Mutating a minibinder against a LAGLIDADG homing endonuclease domain protein

The binder covered a patch of loop, helix and strand on an Alphaproteobacteria protein containing a LAGLIDADG homing endonuclease domain. Aromatic and aliphatic side chains lay there alongside exposed backbone and charged residues, including arginine in the C-terminal tail.

Target sequence: MTTPLLTLTHMDTGVRFYHLNDERAFFEWLARIPCVKSYAGNRENGLVVRLKRRPSQDDLRQLLALCFRYGVDMRQLAKFETDKNQSWFRDSRTYWYRAVFGSARSRH

Starting binder, 67 residues: LREIVLRVFEEVLRRSEPIFEMLRERGEQARRSGDPQDMEIAYWTVAVSMNGIANEFLDLLDEALEQ

The predicted pose of the binder on its target:
């Protein structure tokens, strides 16, 4: 079983960093999420985030909040759906539903 | 139509000035560090921010065309 990766594309995303501290806060938060092992830039693929293991429920909630707050492409998070989390994770009323499971690029 | 596009473009430029200043400073930090990994991160930051500005332009244009 391969270690999961998140590729946070620089394409089709609307990131909002207004100050260097926004960028710092993003990466500091990302690095503090327990399942996150490391991250590195890749000009072809974007920001590659390597995970120690699949996210816990709290890890996933942090990834959702972090990515949504800053406008980072969230579509890669869909692969963390499980039978156990489906009832809340795939709930169409959540703030992340369209960004994670929708097919259209969000501009809001 | 062309006048609307120009007005929206001017507005986005005005709103984006702080973002351009942040990106310039970020590029200077990466250049000063000389760290190839930091250069790749800075590239991502610039690329995602430019896409954010482009998306704001499209949102404002859509709004203006519906008026």
């Amino acid at each position: 079983m391969t270690t999961p990766l998140l590729t946070l594309t620089h394409m089709d995303t609307g990131v909002r960093f207004y100050h260097l501290n926004d960028e710092r806060a993003f990466f500091e938060w990302l690095a503090r999420i327990p399942c996150v092992k490391s991250y590195a830039g890749n000009r072809e693929n974007g920001l590659v985030v390597r995970l120690k293991r699949r996210p816990s429920q709290d890890d996933l909630r942090q990834l959702l909040a972090l990515c949504f707050r800053y406008g980072v492409d969230m579509r890669q998070l869909a692969k963390f759906e499980t039978d156990k989390n489906q009832s809340w994770f795939r709930d169409s009323r959540t703030y992340w539903y369209r960004a994670v499971f929708g097919s259209a690029r969000s501009r809001h | 139509l062309r006048e609307i596009v120009l007005r929206v473009f001017e507005e986005v430029l005005r709103r984006s000035e702080p973002i351009f200043e942040m990106l310039r400073e970020r590029g200077e930090q990466a250049r000063r560090s000389g760290d190839p990994q930091d250069m790749e991160i800075a590239y991502w930051t610039v690329a995602v921010s430019m896409n954010g500005i482009a998306n704001e332009f499209l949102d404002l244009l859509d709004e203006a065309l519906e008026q």

Nothing here was measured: all structures and binding effects were computational predictions. The binder met the target with both helices, and each mutant was made from, and compared with, the best design so far, called the current lead.

1. A47D replaced a helix 2 alanine that rested against target H10. This variant was predicted to bind more strongly than the starting design. The aspartate touched the same histidine, so the contacts did not explain the gain, though a carboxylate may suit that polar neighbour. A47D was carried forward.

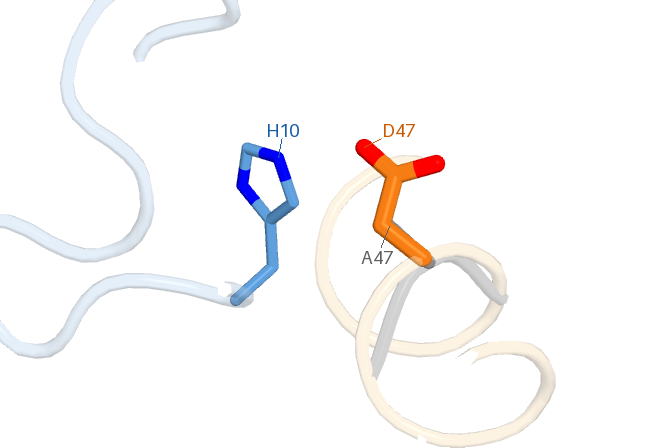
A47D beside target H10, with the old side chain gray, the new one orange and target residues blue. Each close-up shows one of several predicted models, with close polar atoms joined by dashes; the description keeps to bonds found in a majority of the models.

2. R26A+V48H changed an arginine that touched target L20 and salt-bridged to E23, and a valine that lay against target H10 and V15, its backbone hydrogen-bonded to T13. The pair badly hurt predicted binding. No reliable pose emerged, so the lost bridge and crowding by histidine were only possible causes.

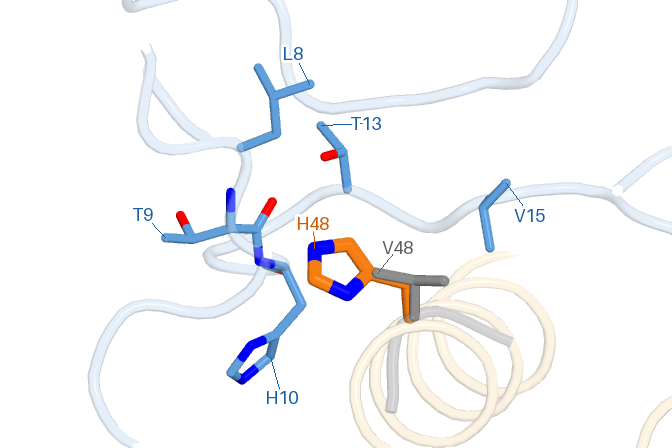
V48H with target H10, T13 and V15.

3. I41L altered a helix 2 residue nestled against target F27, Y39 and A40. Introducing it left predicted affinity about unchanged. Leucine reached the same residues, suggesting that this hydrophobic spot accepted either shape. The current lead kept isoleucine.

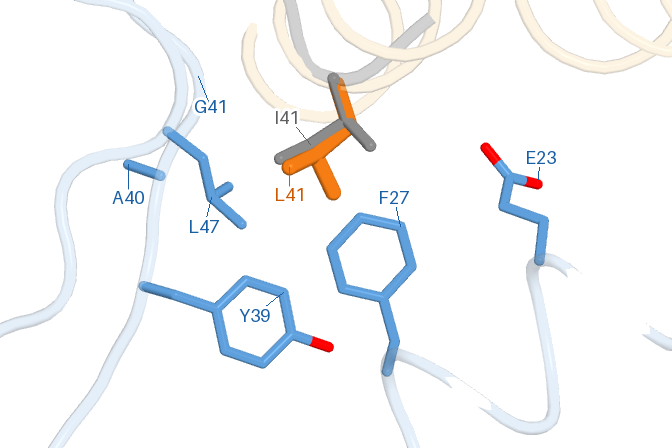
I41L with target F27, Y39 and A40.

4. V48N put an amide in place of the valine beside target H10 and V15. With it, the design became a weaker binder in the prediction. Asparagine only grazed target H10, V15 and F17, and binder N51 lost its hydrogen bond to the H10 backbone. The polar group probably fitted this partly greasy spot poorly.

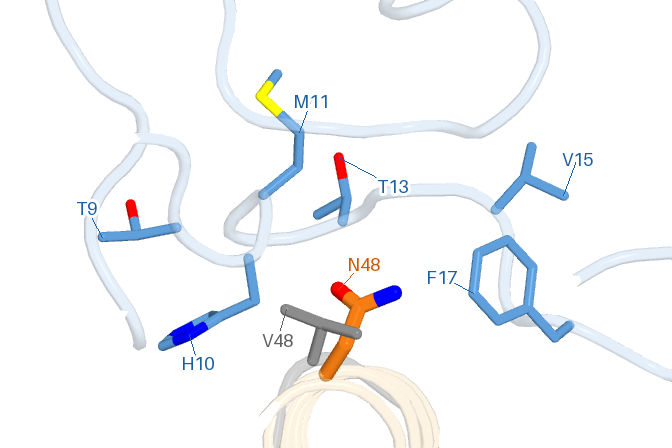
V48N with target H10, V15 and F17.

5. I19V+E40F changed an isoleucine on target Y18 and a glutamate that touched target G41 and R43, hydrogen-bonding to the latter's backbone. The pair underperformed the current lead in computed binding. Both residues kept their neighbours, but that bond disappeared and binder Y43 left target R43, despite new contacts elsewhere. Neither mutation could be blamed alone.

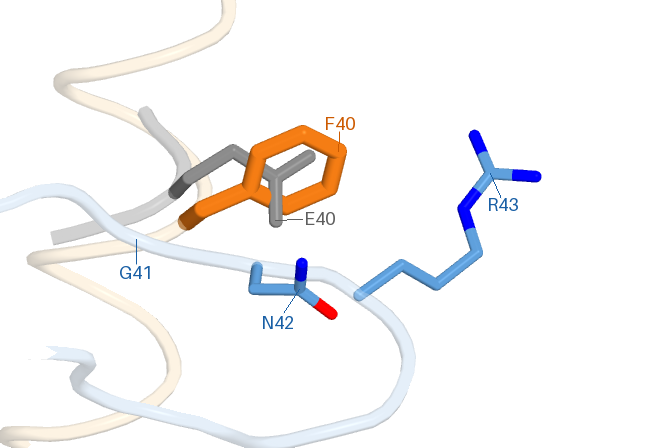
E40F with target G41, N42 and R43.

6. N51G removed a helix 2 side chain that hydrogen-bonded to the backbone of target H10. Modelled binding was about as strong as in the current lead. Glycine merely brushed target T13, so the bond apparently contributed little. The mutation was not kept.

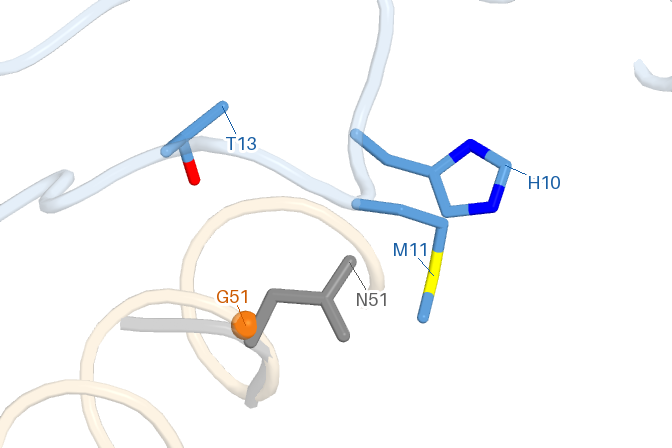
N51G with target H10, M11 and T13.

7. I19M swapped the helix 1 isoleucine on target Y18 for a longer, flexible chain. It hurt predicted binding. Methionine reached target R16 as well as Y18, but binder M22 lost target Y18 and binder W44 lost target V72. The extra reach may have unsettled better packing.

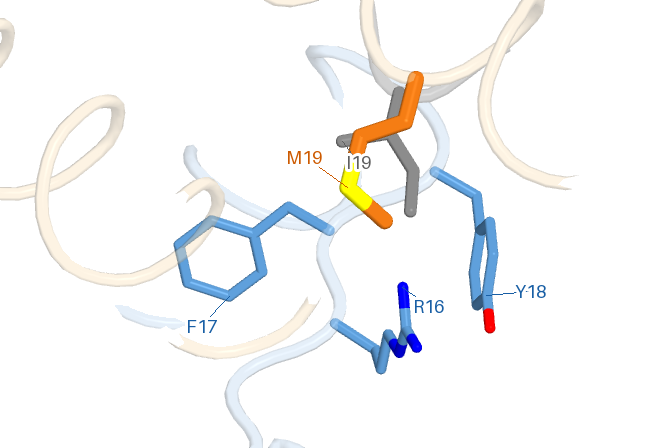
I19M with target R16, F17 and Y18.

8. T45W replaced a helix 2 threonine that touched target F17 and hydrogen-bonded to E23. Introducing it decreased predicted affinity. Tryptophan kept both neighbours without the bond, and among several shifts, binder W44 came off target F17. A small hydroxyl-bearing residue seemed better suited to this space.

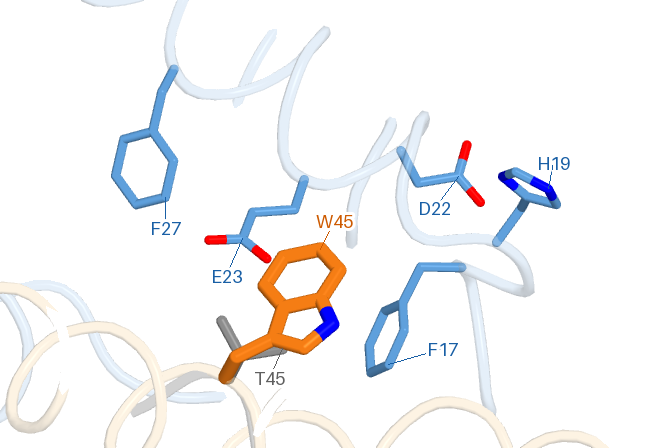
T45W with target F17, E23 and F27.

9. E40A+Y43Q changed the glutamate on target G41 and R43, and a tyrosine that also leaned on R43. The design was expected to bind neither more tightly nor more weakly. Alanine retained only target G41 and glutamine found no stable partner, suggesting that the R43 contacts were dispensable. The current lead stayed.

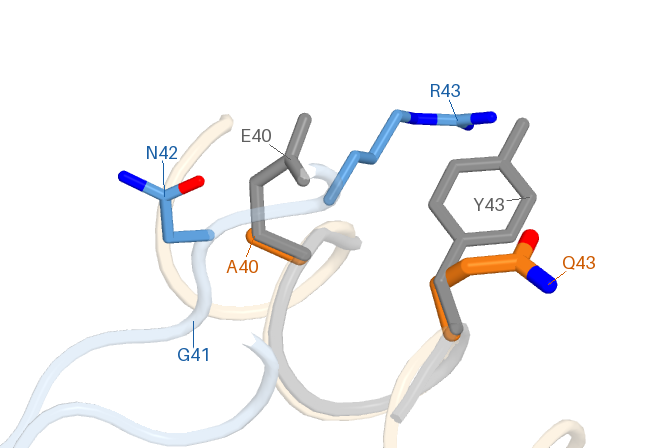
E40A+Y43Q with target G41, N42 and R43.

10. W44V replaced the helix 2 tryptophan that sat among target F17, F26, F27, G46, L47 and V72 and hydrogen-bonded to the L8 backbone. Its computed binding fell short of the current lead's. Valine touched target G41, G46 and L47 but none of the phenylalanines, probably leaving their pocket underfilled.

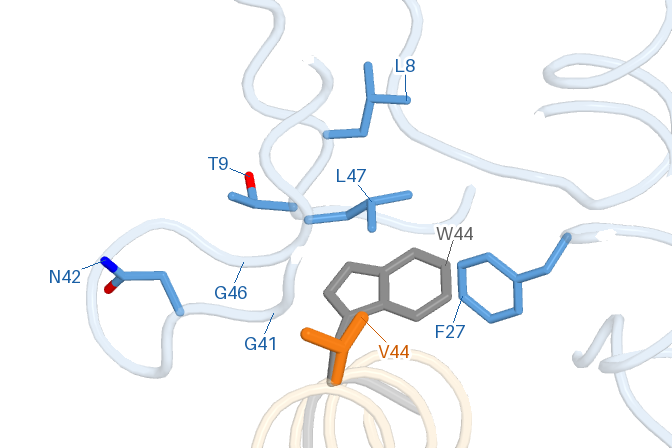
W44V with target L8, F27, G41, G46 and L47.

11. M22G+V48K changed a helix 1 methionine spanning target F17, Y18, H19 and L20, plus the valine beside target H10 and V15. This variant's predicted binding was weaker. Glycine made no lasting contact, while lysine lay on target V15 with a backbone-to-backbone hydrogen bond. Binder W44 and N51 lost their bonds to target backbone. Either mutation could have contributed.

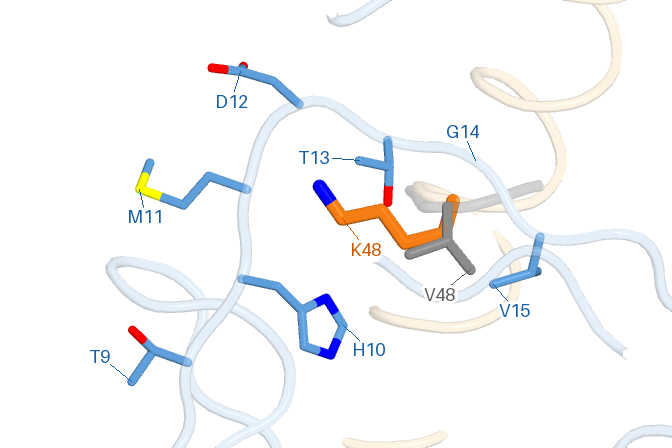
V48K with target H10, T13 and V15.

12. E40A+V48A trimmed the glutamate on target G41 and R43 and the valine on target H10 and V15. The pair helped predicted binding and joined the current lead. Binder A40 kept target G41, while A48 touched target V15 and bonded to it backbone to backbone. Binder I41 gained target G41, and W44 gained target V15. Smaller residues may have let helix 2 settle closer, though neither mutation was tested alone.

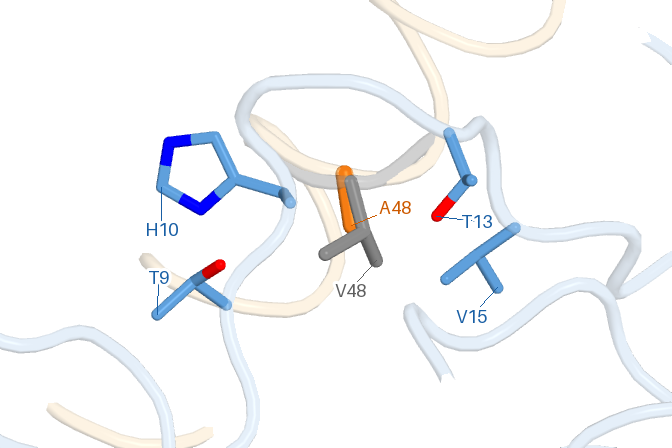
V48A with target H10, T13 and V15.

13. A48N enlarged the new alanine against target V15. Once it was introduced, modelled binding weakened. Asparagine kept the V15 contacts, touched target D12 and hydrogen-bonded to the T13 backbone, but binder I41 left target G41 and binder E56 lost a salt bridge to target R16. As with V48N, accommodating the amide seemed to cost contacts elsewhere.

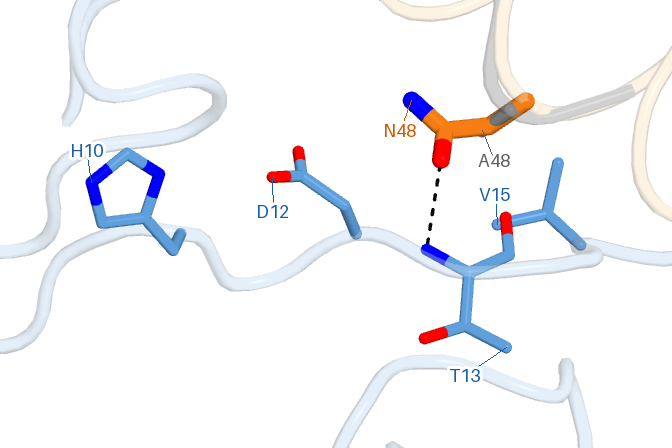
A48N with target D12, T13 and V15.

14. M22R put a charge in place of the methionine lying across target F17 through L20. It fell far behind the current lead in predicted binding. Arginine hydrogen-bonded to the target Y18 backbone but packed only against H19, apparently a poor exchange for broad nonpolar contact.

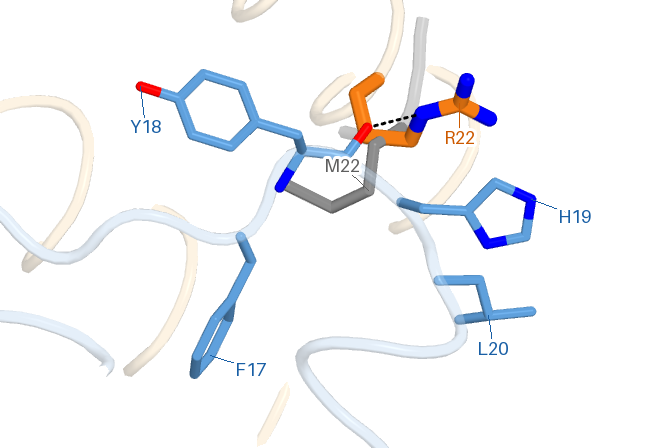
M22R with target F17, Y18, H19 and L20.

15. M22G, now alone, removed the same side chain from target F17 through L20. Computed binding was far weaker than in the current lead. Glycine scarcely reached target L20, and binder W44 lost target V15. Lost packing could explain both this result and M22R, and glycine may also have loosened the helix.

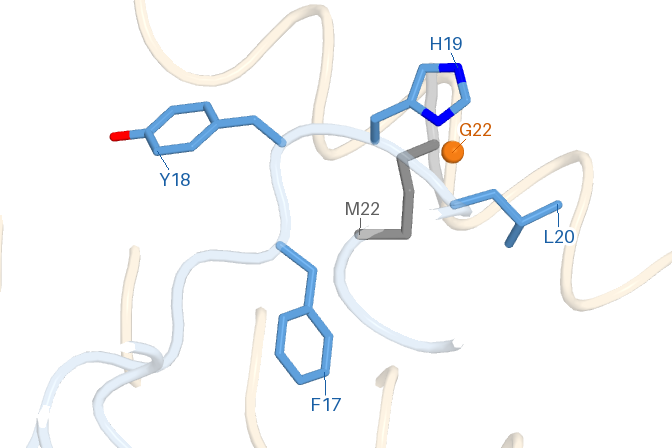
M22G with target F17, Y18, H19 and L20.

16. I19E made the residue on target Y18 acidic. It hurt predicted binding severely, even though glutamate still touched Y18 and added a salt bridge to target R16. The contacts alone did not explain this, but partly burying a charge may have cost more than the bridge returned.

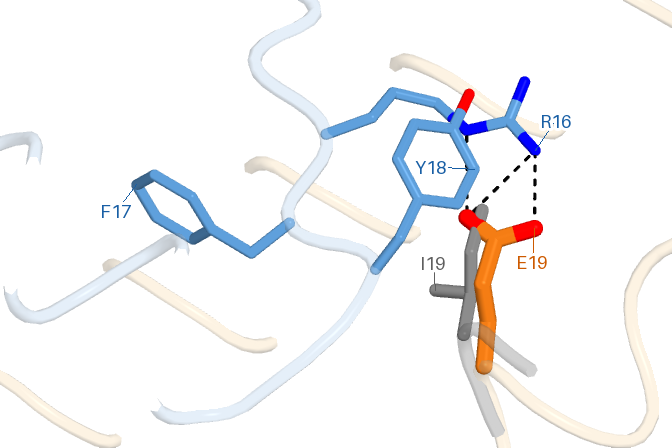
I19E with target R16, F17 and Y18.

17. D62Q neutralized an aspartate near the end of helix 2 that paired with target R107. Predicted affinity stayed about the same. Glutamine held no steady contact, so the bridge, probably exposed to water, seemed to be worth little. Aspartate was retained.

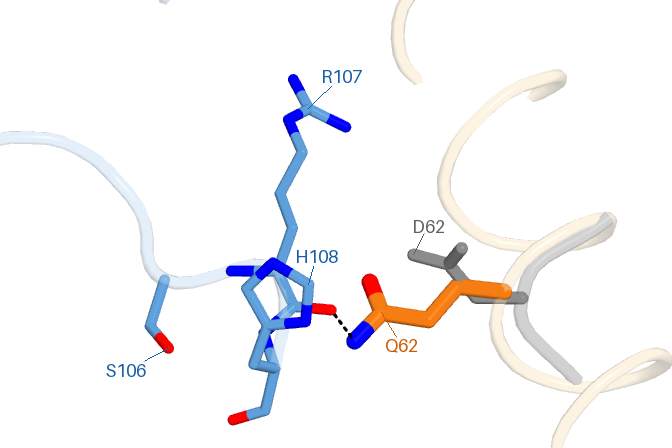
D62Q with target S106, R107 and H108.

18. S16N changed a helix 1 serine that had no consistent target partner. With it, the design became a tighter binder in the prediction. Asparagine hydrogen-bonded to target R16, likely thanks to its longer reach, although binder I41 lost target G41. S16N was carried forward.

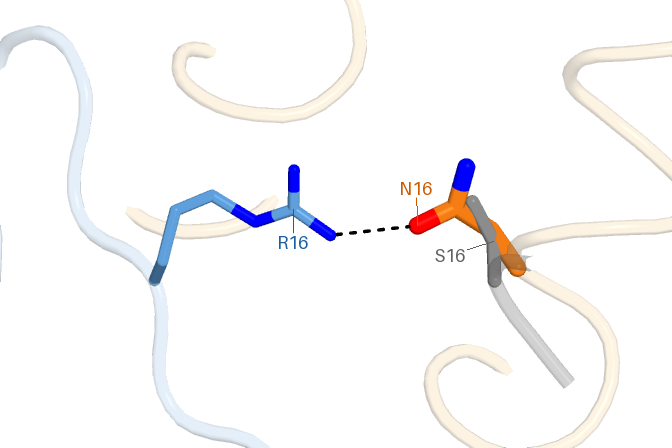
S16N with target R16.

19. N55D added a charge to a helix 2 residue that only skimmed target T13, G14 and R107. It roughly matched the current lead in computed binding. Aspartate formed a salt bridge with target R105, again suggesting little return from pairing with the tail. It was not kept.

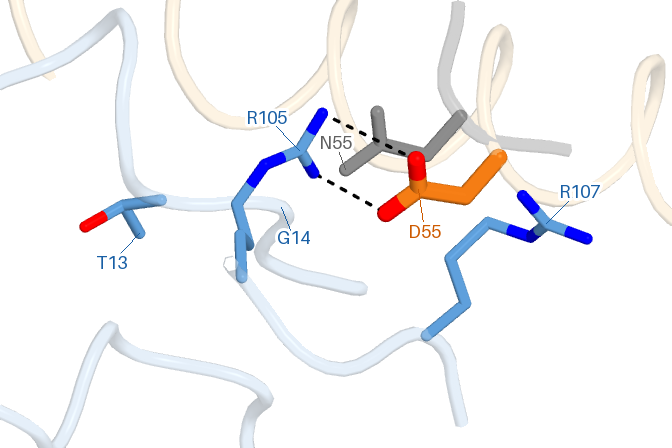
N55D with target T13, G14, R105 and R107.

The best design overall was mutant 18, carrying S16N+E40A+A47D+V48A. It was predicted to bind far better than the start, with a confidently modelled interface.

Final sequence: LREIVLRVFEEVLRRNEPIFEMLRERGEQARRSGDPQDMAIAYWTVDASMNGIANEFLDLLDEALEQ

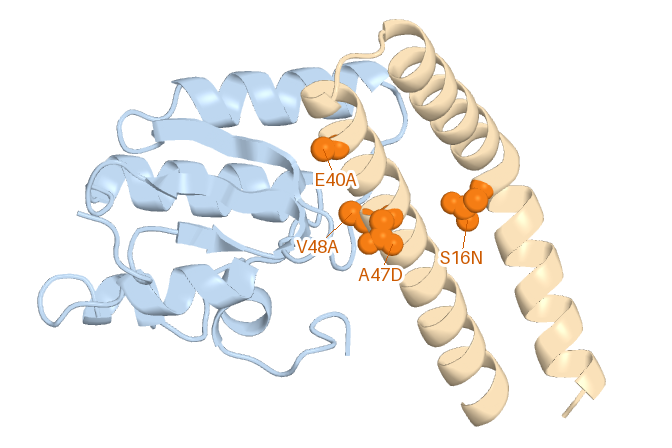
The whole final complex, with the target pale blue, the binder pale orange and side chains that differ from the start as orange spheres.

The predictions favored a hydrophobic centre on the binder: isoleucine at 19 on target Y18, methionine at 22 across target F17 through L20, and tryptophan at 44 against target F17, F27 and L47. Binder position 41 accepted isoleucine or leucine. Around that centre, they favored threonine at 45 bonding to target E23, alanines at 40 and 48 taken together, and asparagine at 16 reaching target R16. Aspartate at 47 also helped, although it ended up near the like charge of target D12. Binder R26 kept its bridge to target E23, but its value was never isolated.

The predictions argued against charge at binder positions 19 or 22, methionine at 19, shrinking 22 or 44, bulk at 45 and asparagine at 48. Contacts with target R43 and salt bridges to the tail made little computed difference, so the favored approach was to preserve the central packing and add polar contacts only where they did not displace it.